# An antibody Fv against a Micromonospora DNA-binding domain

An arginine from a target helix, held between the aspartates and a tyrosine of the antibody's heavy chain, was the most distinctive residue of this site. The target was a Micromonospora protein containing a methylated-DNA-[protein]-cysteine S-methyltransferase DNA binding domain.

Target sequence: MTNGMRAQWALQARAALIVAAMRRSILTYGELGAAIGISGVGLRNQLRHVLVDVSNECIAHKEPSLAALVVNASTGQPGAGWQDGKVPWHGEVQRVFRYWAGPRGAKKGTADDDSSG

Starting Fv: VH: DVQLQESGPSLVKPSQTLSLTCSVTGDSVTRDDWSWIRKFPGNRLEYMGYVDGDGKTYYNPSLKSRISITRDTSKNQYYLDLNSVTTEDTATYYCANLALEYWGQGTLVTVSA VL: DIVLTQSPATLSVTPGNSVSLSCRASQSVDDYLHWYQQKSHESPRLLIKYASERESGIPSRFRGRGRGTRFRLSINSVETEDFGMYFCQQDGGSTFTFGGGTKLEIK

Folding the sequences together gives this model.
């Protein structure tokens, strides 16, 4: 069991990403770090692990992955850790937005991919 | 597939700057974070630092005053500069991604008068 | 820095037998402990990530376990291709560190 800063950061990152999802917005790694009090050297690696924890929490709650909202500032796309083989990234972002920012009674654990682009 | 290849001199004199290039093929250098690692004689591994997908860097504190990691997105390369080397910097140098999943073949750099 | 202590330094085994390699961290790294194999004149090869997840293509005879400060890599029914160096590596702290390695050699 971890009582360290990583557990606290995972909770804070989840909260920040839920707020972003409710606003239908994405966050850069720098913006997420600023929101939860991580800055400076090592930011990318610390957040890489935090986002694994966030993703696991989403799985446990039967939610779409909030980690999909975190992107590189220079490209607007996720880092190399995102694997499109299971779910296209842009589709997961839309499921996250629909889950948290839906008009009324957003469903938990249900992905809506019926929309065509 | 992502492939990494180190290049640069195999011999560097003390007090000079050790400069290495990592050429990345099979993906854009902007889509991952990229590391330098070295292995000393005697099998001790040391993580040196990385440049992230946005061009920001992390350096091992033990090297902070001497190390610079940069990238050139147009050439799909990233670089190591290690200043003021001594014989204790003799090692095999590897490039790798941040997660240390993909490694170059390694290049031996000897620091000797 | 988080110090990783690997034991034993050398482990001699007859092919077909099973072995267990130890890695101990000076402070908790949760499950951010990874295992690498390195044969002579080759680059390190990732075997296990996050203490227990085998990397794609790694045989099921390799198995990792642990959390916090104590970790083990097990190899069931060692094959001749398994001989070489094994390193643990942590990336949970502010610096990445490696263990000193365990040499797996034929008895």
């Amino acid at each position: 069991m971890t009582n360290g800063m990583r557990a606290q950061w995972a909770l804070q990152a989840r909260a920040a990403l839920i707020v972003a999802a409710m606003r239908r917005s994405i966050l850069t790694y720098g913006e997420l770090g600023a929101a939860i009090g991580i800055s400076g050297v090592g930011l990318r690696n610390q957040l890489r692990h935090v986002l694994v924890d966030v993703s696991n929490e989403c799985i446990a709650h039967k939610e779409p992955s909030l980690a999909a909202l975190v992107v590189n500032a220079s490209t607007g796309q996720p880092g190399a850790g995102w694997q499109d083989g299971k779910v296209p990234w842009h589709g997961e972002v839309q499921r996250v937005f629909r889950y948290w920012a839906g008009p009324r009674g957003a469903k938990k654990g249900t992905a809506d991919d019926d929309s065509s682009g | 597939d992502v492939q990494l290849q180190e290049s640069g001199p195999s011999l560097v004199k003390p007090s000079q700057t050790l400069s290495l290039t990592c050429s990345v093929t099979g993906d854009s250098v902007t889509r991952d974070d990229w590391s330098w690692i070295r292995k000393f004689p005697g099998n001790r591994l040391e993580y040196m630092g990385y440049v992230d997908g946005d061009g920001k860097t992390y350096y091992n504190p033990s090297l902070k005053s001497r190390i610079s990691i940069t990238r050139d997105t147009s050439k799909n390369q990233y670089y190591l500069d290690l200043n003021s080397v001594t014989t204790e910097d003799t090692a095999t140098y590897y490039c790798a991604n941040l997660a240390l999943e993909y490694w170059g073949q390694g290049t031996l750099v000897t620091v000797s008068a | 820095d988080i110090v990783l202590t690997q034991s034993p330094a050398t482990l001699s085994v007859t092919p077909g037998n099973s072995v267990s390699l130890s890695c101990r961290a000076s402070q908790s790294v949760d499950d951010y402990l990874h295992w690498y194999q390195q044969k002579s004149h080759e680059s390190p090869r990732l075997l296990i990530k996050y203490a227990s997840e085998r990397e794609s293509g790694i045989p099921s005879r390799f198995r990792g376990r642990g959390r916090g400060t104590r970790f083990r890599l097990s190899i069931n029914s060692v094959e001749t291709e398994d001989f070489g160096m094994y390193f643990c590596q942590q990336d949970g702290g502010s610096t990445f560190t490696f263990g000193g390695g365990t040499k797996l050699e034929i008895k």

All structures and effects on binding came from a prediction model, and none was measured. Antibody residues are marked HC (heavy chain) or LC (light chain) and numbered sequentially along each chain, while unmarked residues belong to the target. Each candidate was built on, and compared with, the template, the best design up to that point.

The arginine, R44, initially formed salt bridges with HC D33, HC D52 and HC D54 and lay against HC Y50 and HC L98. The light chain met the helical residues R6, N45, R48 and H49.

## CDR-L3 and CDR-H2

The first candidate, LC G93E, was predicted to bind more weakly than the template. The CDR-L3 glycine had no steady contact, and the glutamate only grazed S39 and G40. The pose shifted, adding light-chain contacts with M5 and Q46 but separating R44 from HC Y50 and breaking its salt bridge with HC D54. The losses probably outweighed the gains.

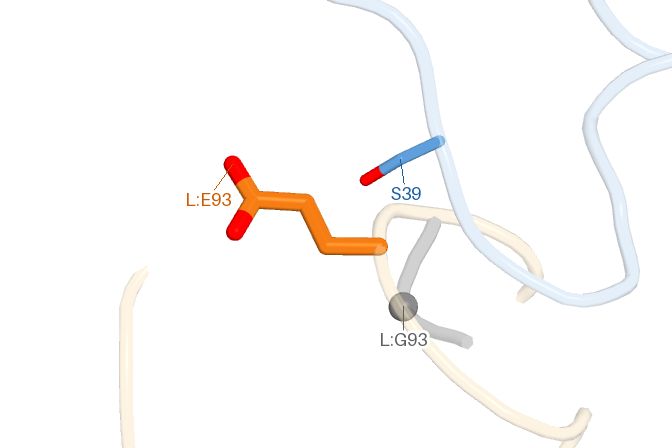
LC G93E near S39, with the old binder laid onto the new pose, the old side chain in gray, the new in orange and target residues in blue. These views use one predicted model apiece and draw its polar contacts as dashes; the description keeps to bonds found in a majority of the models.

Predicted affinity for HC G53Y + HC D54H fell sharply, and no reliable pose emerged. In CDR-H2, the glycine backbone had hydrogen-bonded to S74, while the aspartate had paired with R44 and hydrogen-bonded to A73 and S74. Lost charge, added bulk or both could have been responsible.

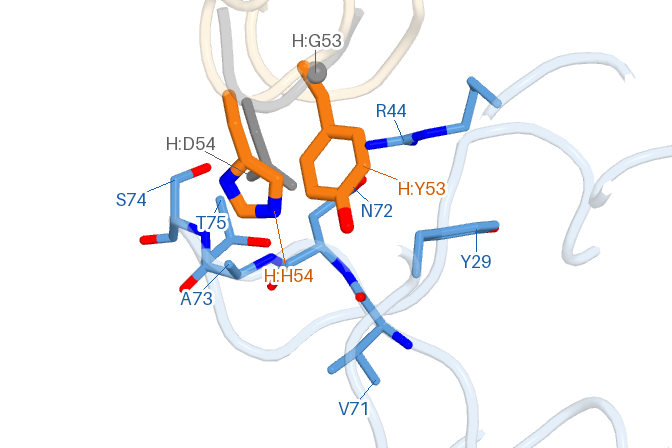
HC G53Y + HC D54H laid onto the template's pose, near R44 and the V71–T75 stretch.

LC F96H was predicted to leave the antibody better able to bind. The CDR-L3 phenylalanine had merely rested against N45, whereas histidine hydrogen-bonded to it, suggesting that a polar ring better suited this amide. Elsewhere, HC T30 gained a backbone hydrogen bond to N72 and HC G53 lost its bond to S74. This candidate became the template.

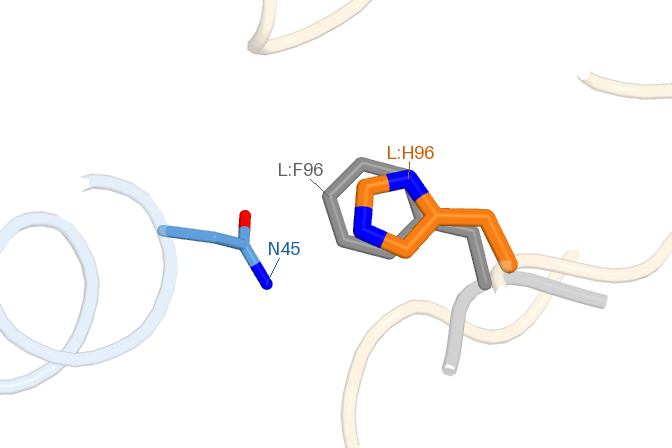
LC F96H beside N45.

## CDR-H1, CDR-L1 and CDR-L2

HC R31N + LC D31E was expected to lower affinity greatly. The CDR-H1 arginine had hydrogen-bonded to Q77, and the CDR-L1 aspartate had formed a salt bridge with R6. Asparagine shortened one side chain and glutamate lengthened the other, but without a dependable pose neither could be singled out.

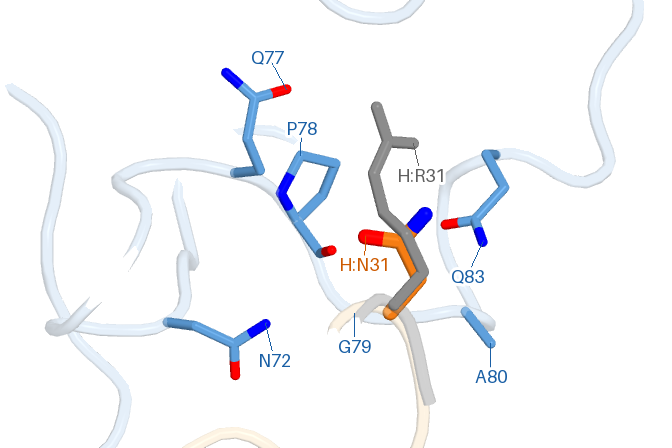
HC R31N laid onto the template's pose, near Q77, P78 and A80.

The next candidate, HC R31T + LC Y50E, was computed to bind far more weakly and could not be placed with confidence. Besides removing the arginine that reached Q77, it replaced a CDR-L2 tyrosine that had lain against R6, H49 and V52 and hydrogen-bonded to H49. Glutamate presumably could not supply that broad surface, although either substitution might have caused the decline.

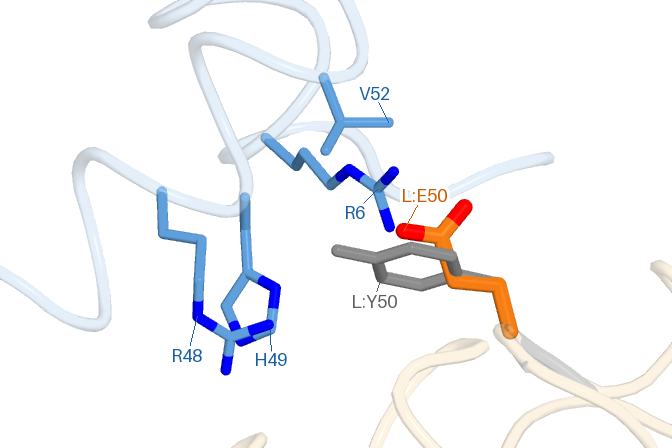
LC Y50E laid onto the template's pose, among R6, R48, H49 and V52.

Predicted affinity for HC D27N + LC E53T went up, and both substitutions were carried forward. The CDR-H1 aspartate had only brushed Q83, and neither the CDR-L2 glutamate nor the two new residues made steady contact. A hydrogen bond appeared between the LC G92 backbone and Q46, but contacts at the substituted positions did not explain the gain.

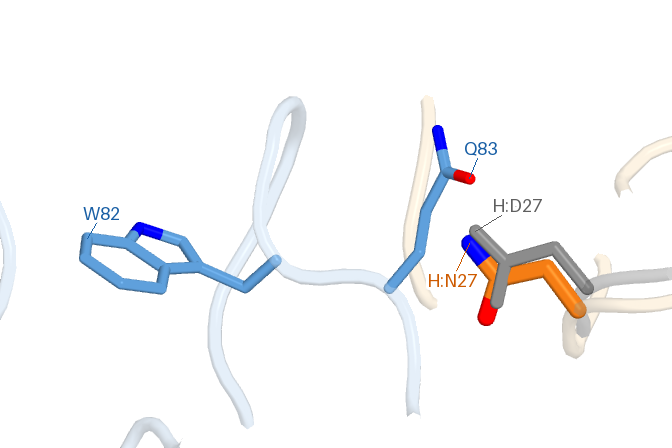
HC D27N near W82 and Q83.

## CDR-H3 and the flanking loops

HC T30K + HC L98E was predicted to leave the antibody much less able to bind, with no trustworthy pose. The CDR-H1 threonine had touched T75 and bonded to N72 through its backbone, and the CDR-H3 leucine had nestled against N45 and R48. Even with arginines nearby, a carboxylate may have been a poor replacement for nonpolar packing, though the lysine could also have contributed.

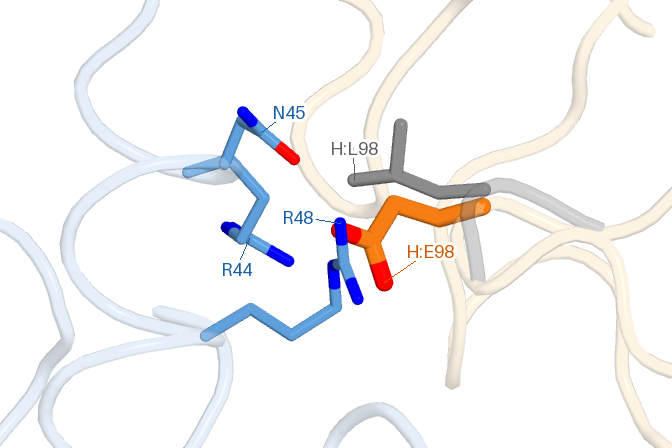
HC L98E laid onto the template's pose, beside R44, N45 and R48.

HC T30V + LC D31P was expected to leave affinity about the same, so the template was retained. Valine, shaped much like threonine, preserved both the T75 contact and the backbone bond to N72. Proline gave up the salt bridge to R6, while LC Y50 lost touch with R6 and LC G92 lost its bond to Q46. These interactions appeared dispensable in this combination.

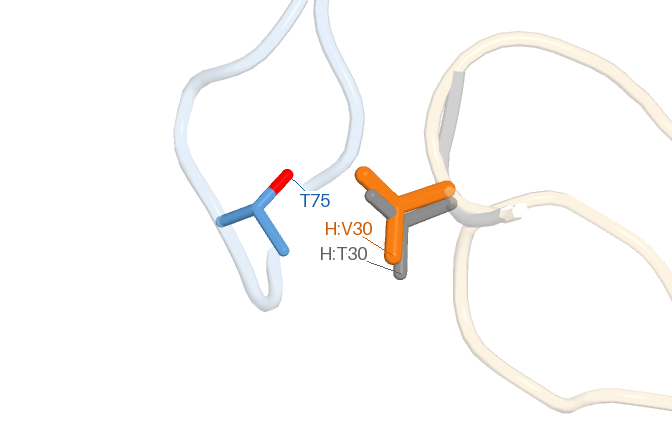
HC T30V beside T75.

Evaluated alone, HC L98G was predicted to bind far more weakly than the template. Glycine removed the side chain that had lain against N45 and R48, and no convincing pose remained. An unfilled space or a more flexible CDR-H3 was a plausible cause.

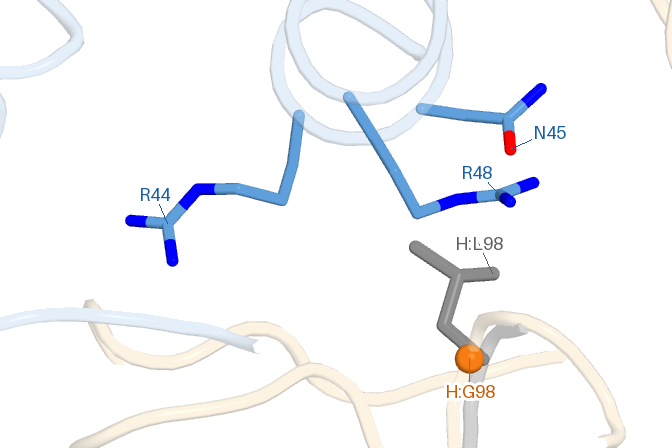
HC L98G laid onto the template's pose, beside R44, N45 and R48.

Predicted affinity for HC Y58E was essentially unchanged, and the substitution was not kept. Like the CDR-H2 tyrosine, glutamate touched V41, and it added a hydrogen bond to the G42 backbone, while LC Y50 lost contact with R6. This position apparently did not need an aromatic ring.

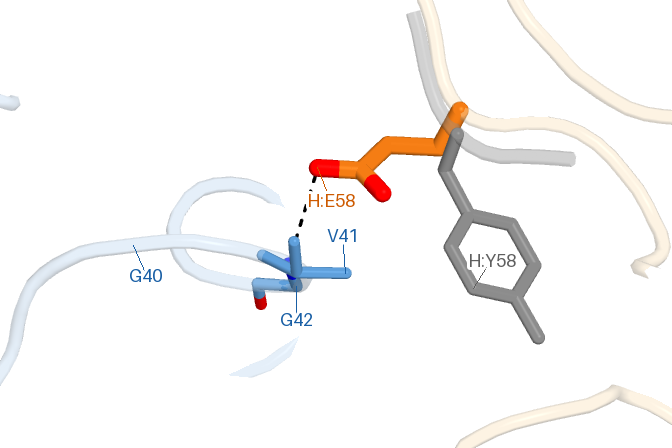
HC Y58E beside G40, V41 and G42.

HC N27T + HC G53H was predicted to leave the antibody far less able to bind. HC position 27 made no steady contact with either side chain. The glycine had only skimmed R44, N72 and S74, whereas histidine pressed against Y29 and hydrogen-bonded to R44, N72 and, through its backbone, S74. However, HC D52 and HC D54 lost their salt bridges to R44, and HC R31 left P78. The ring probably disturbed ion pairs worth more than its new bonds, although it was not tested alone.

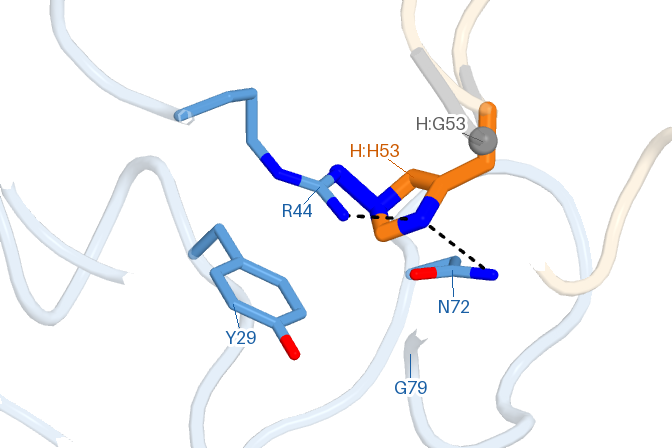
HC G53H among Y29, R44, N72 and G79.

## Around N45, R48 and H49

LC D30K + LC Y50F was expected to reduce affinity steeply. The CDR-L1 aspartate had been in slight contact with N3 and R6, and lysine instead formed a salt bridge with the target's D53. Phenylalanine still lay against H49 but lost the hydrogen bond to it and the contacts with R6 and V52. The missing hydroxyl, or a positive charge introduced near R6, may have outweighed the new ion pair.

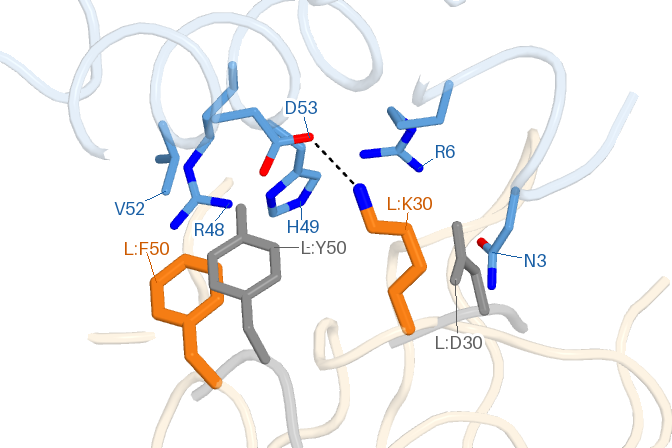
LC D30K + LC Y50F near R6, H49, V52 and D53.

The candidate HC L98Q + LC Y50E was computed to bind much more weakly, and its pose was uncertain. It replaced both the leucine against N45 and R48 and the tyrosine against R6, H49 and V52. Flexible polar side chains probably filled these spaces poorly, but their effects could not be separated.

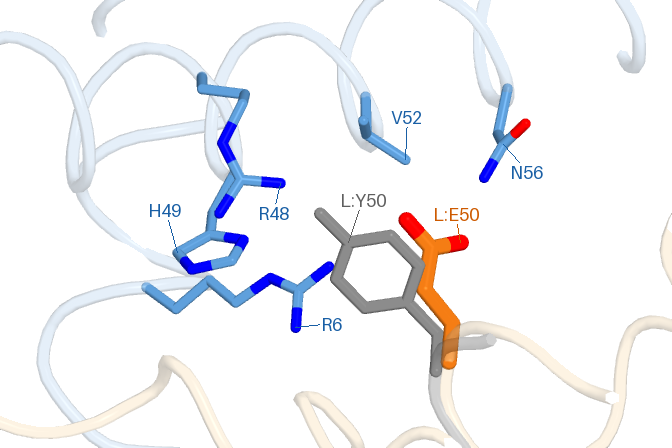
LC Y50E laid onto the template's pose, near R6, R48, H49 and V52.

Predicted affinity for HC K56G + LC G93E rose, and this pair entered the template. Neither lysine nor glycine at the CDR-H2 position made steady contact. LC E93, unlike the glycine before it, hydrogen-bonded to N45 through its backbone. LC D30 gained a salt bridge to R6, although the framework residue LC R67 brought a like charge close and LC Y50 lost its R6 contact. Because LC G93E alone had fared worse in the starting design, its effect seemed to depend on HC K56G or the intervening substitutions.

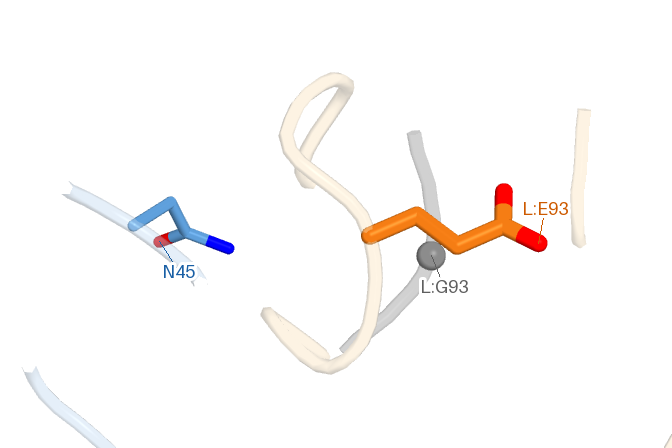
LC G93E beside N45.

HC L98Y was predicted to leave the antibody far less able to bind. Leucine had lain against R44 and R48 in this template. Tyrosine kept R48 and hydrogen-bonded to N45 but no longer touched R44. HC D33 and HC Y50 also lost their packing against R44, and HC A99 lost R48. With the glycine result, this suggested a space fitted to a medium-sized nonpolar side chain.

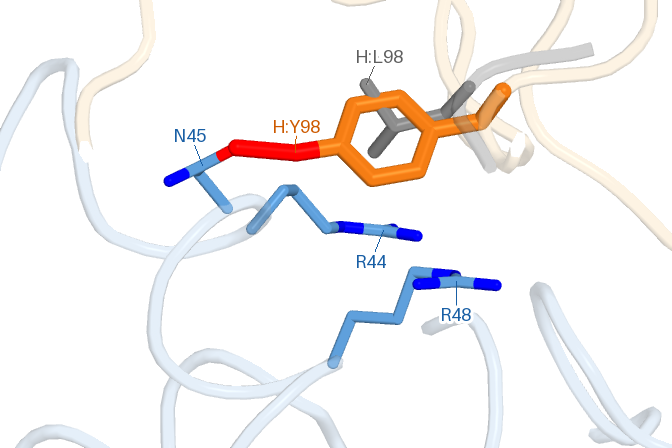
HC L98Y beside R44, N45 and R48.

## The interface as a whole

The best design carried HC D27N + HC K56G + LC E53T + LC G93E + LC F96H. It had a confidently modelled interface and was predicted to bind far better than the starting Fv.

Final Fv: VH: DVQLQESGPSLVKPSQTLSLTCSVTGNSVTRDDWSWIRKFPGNRLEYMGYVDGDGGTYYNPSLKSRISITRDTSKNQYYLDLNSVTTEDTATYYCANLALEYWGQGTLVTVSA VL: DIVLTQSPATLSVTPGNSVSLSCRASQSVDDYLHWYQQKSHESPRLLIKYASTRESGIPSRFRGRGRGTRFRLSINSVETEDFGMYFCQQDGESTHTFGGGTKLEIK

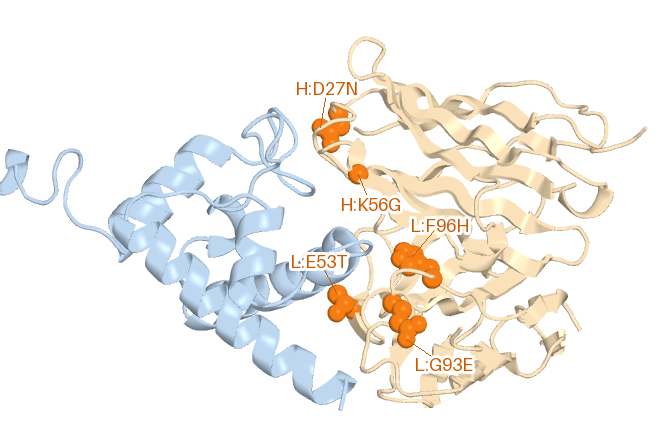
The final complex, with the target in pale blue, the antibody in pale orange and side chains that differ from the start as orange spheres.

The predictions favored an acidic enclosure for R44, with salt bridges from HC D33 and HC D54 and packing from HC D52 and HC Y50. Leucine at HC 98 fitted against R44 and R48, while LC D91 paired with R48. The polar N45 was better served by histidine than phenylalanine at LC 96. H49 was met by LC Y32 and the ring and hydroxyl of LC Y50, and R6 by the aspartates of CDR-L1.

The predictions disfavored shrinking or enlarging HC L98. On the evidence of paired substitutions only, they also argued against polar residues there, rings at HC 53, and replacing HC R31 or LC Y50. HC 30, HC 58 and LC 31 each tolerated some change. New hydrogen bonds did not compensate when the contacts around R44 were loosened.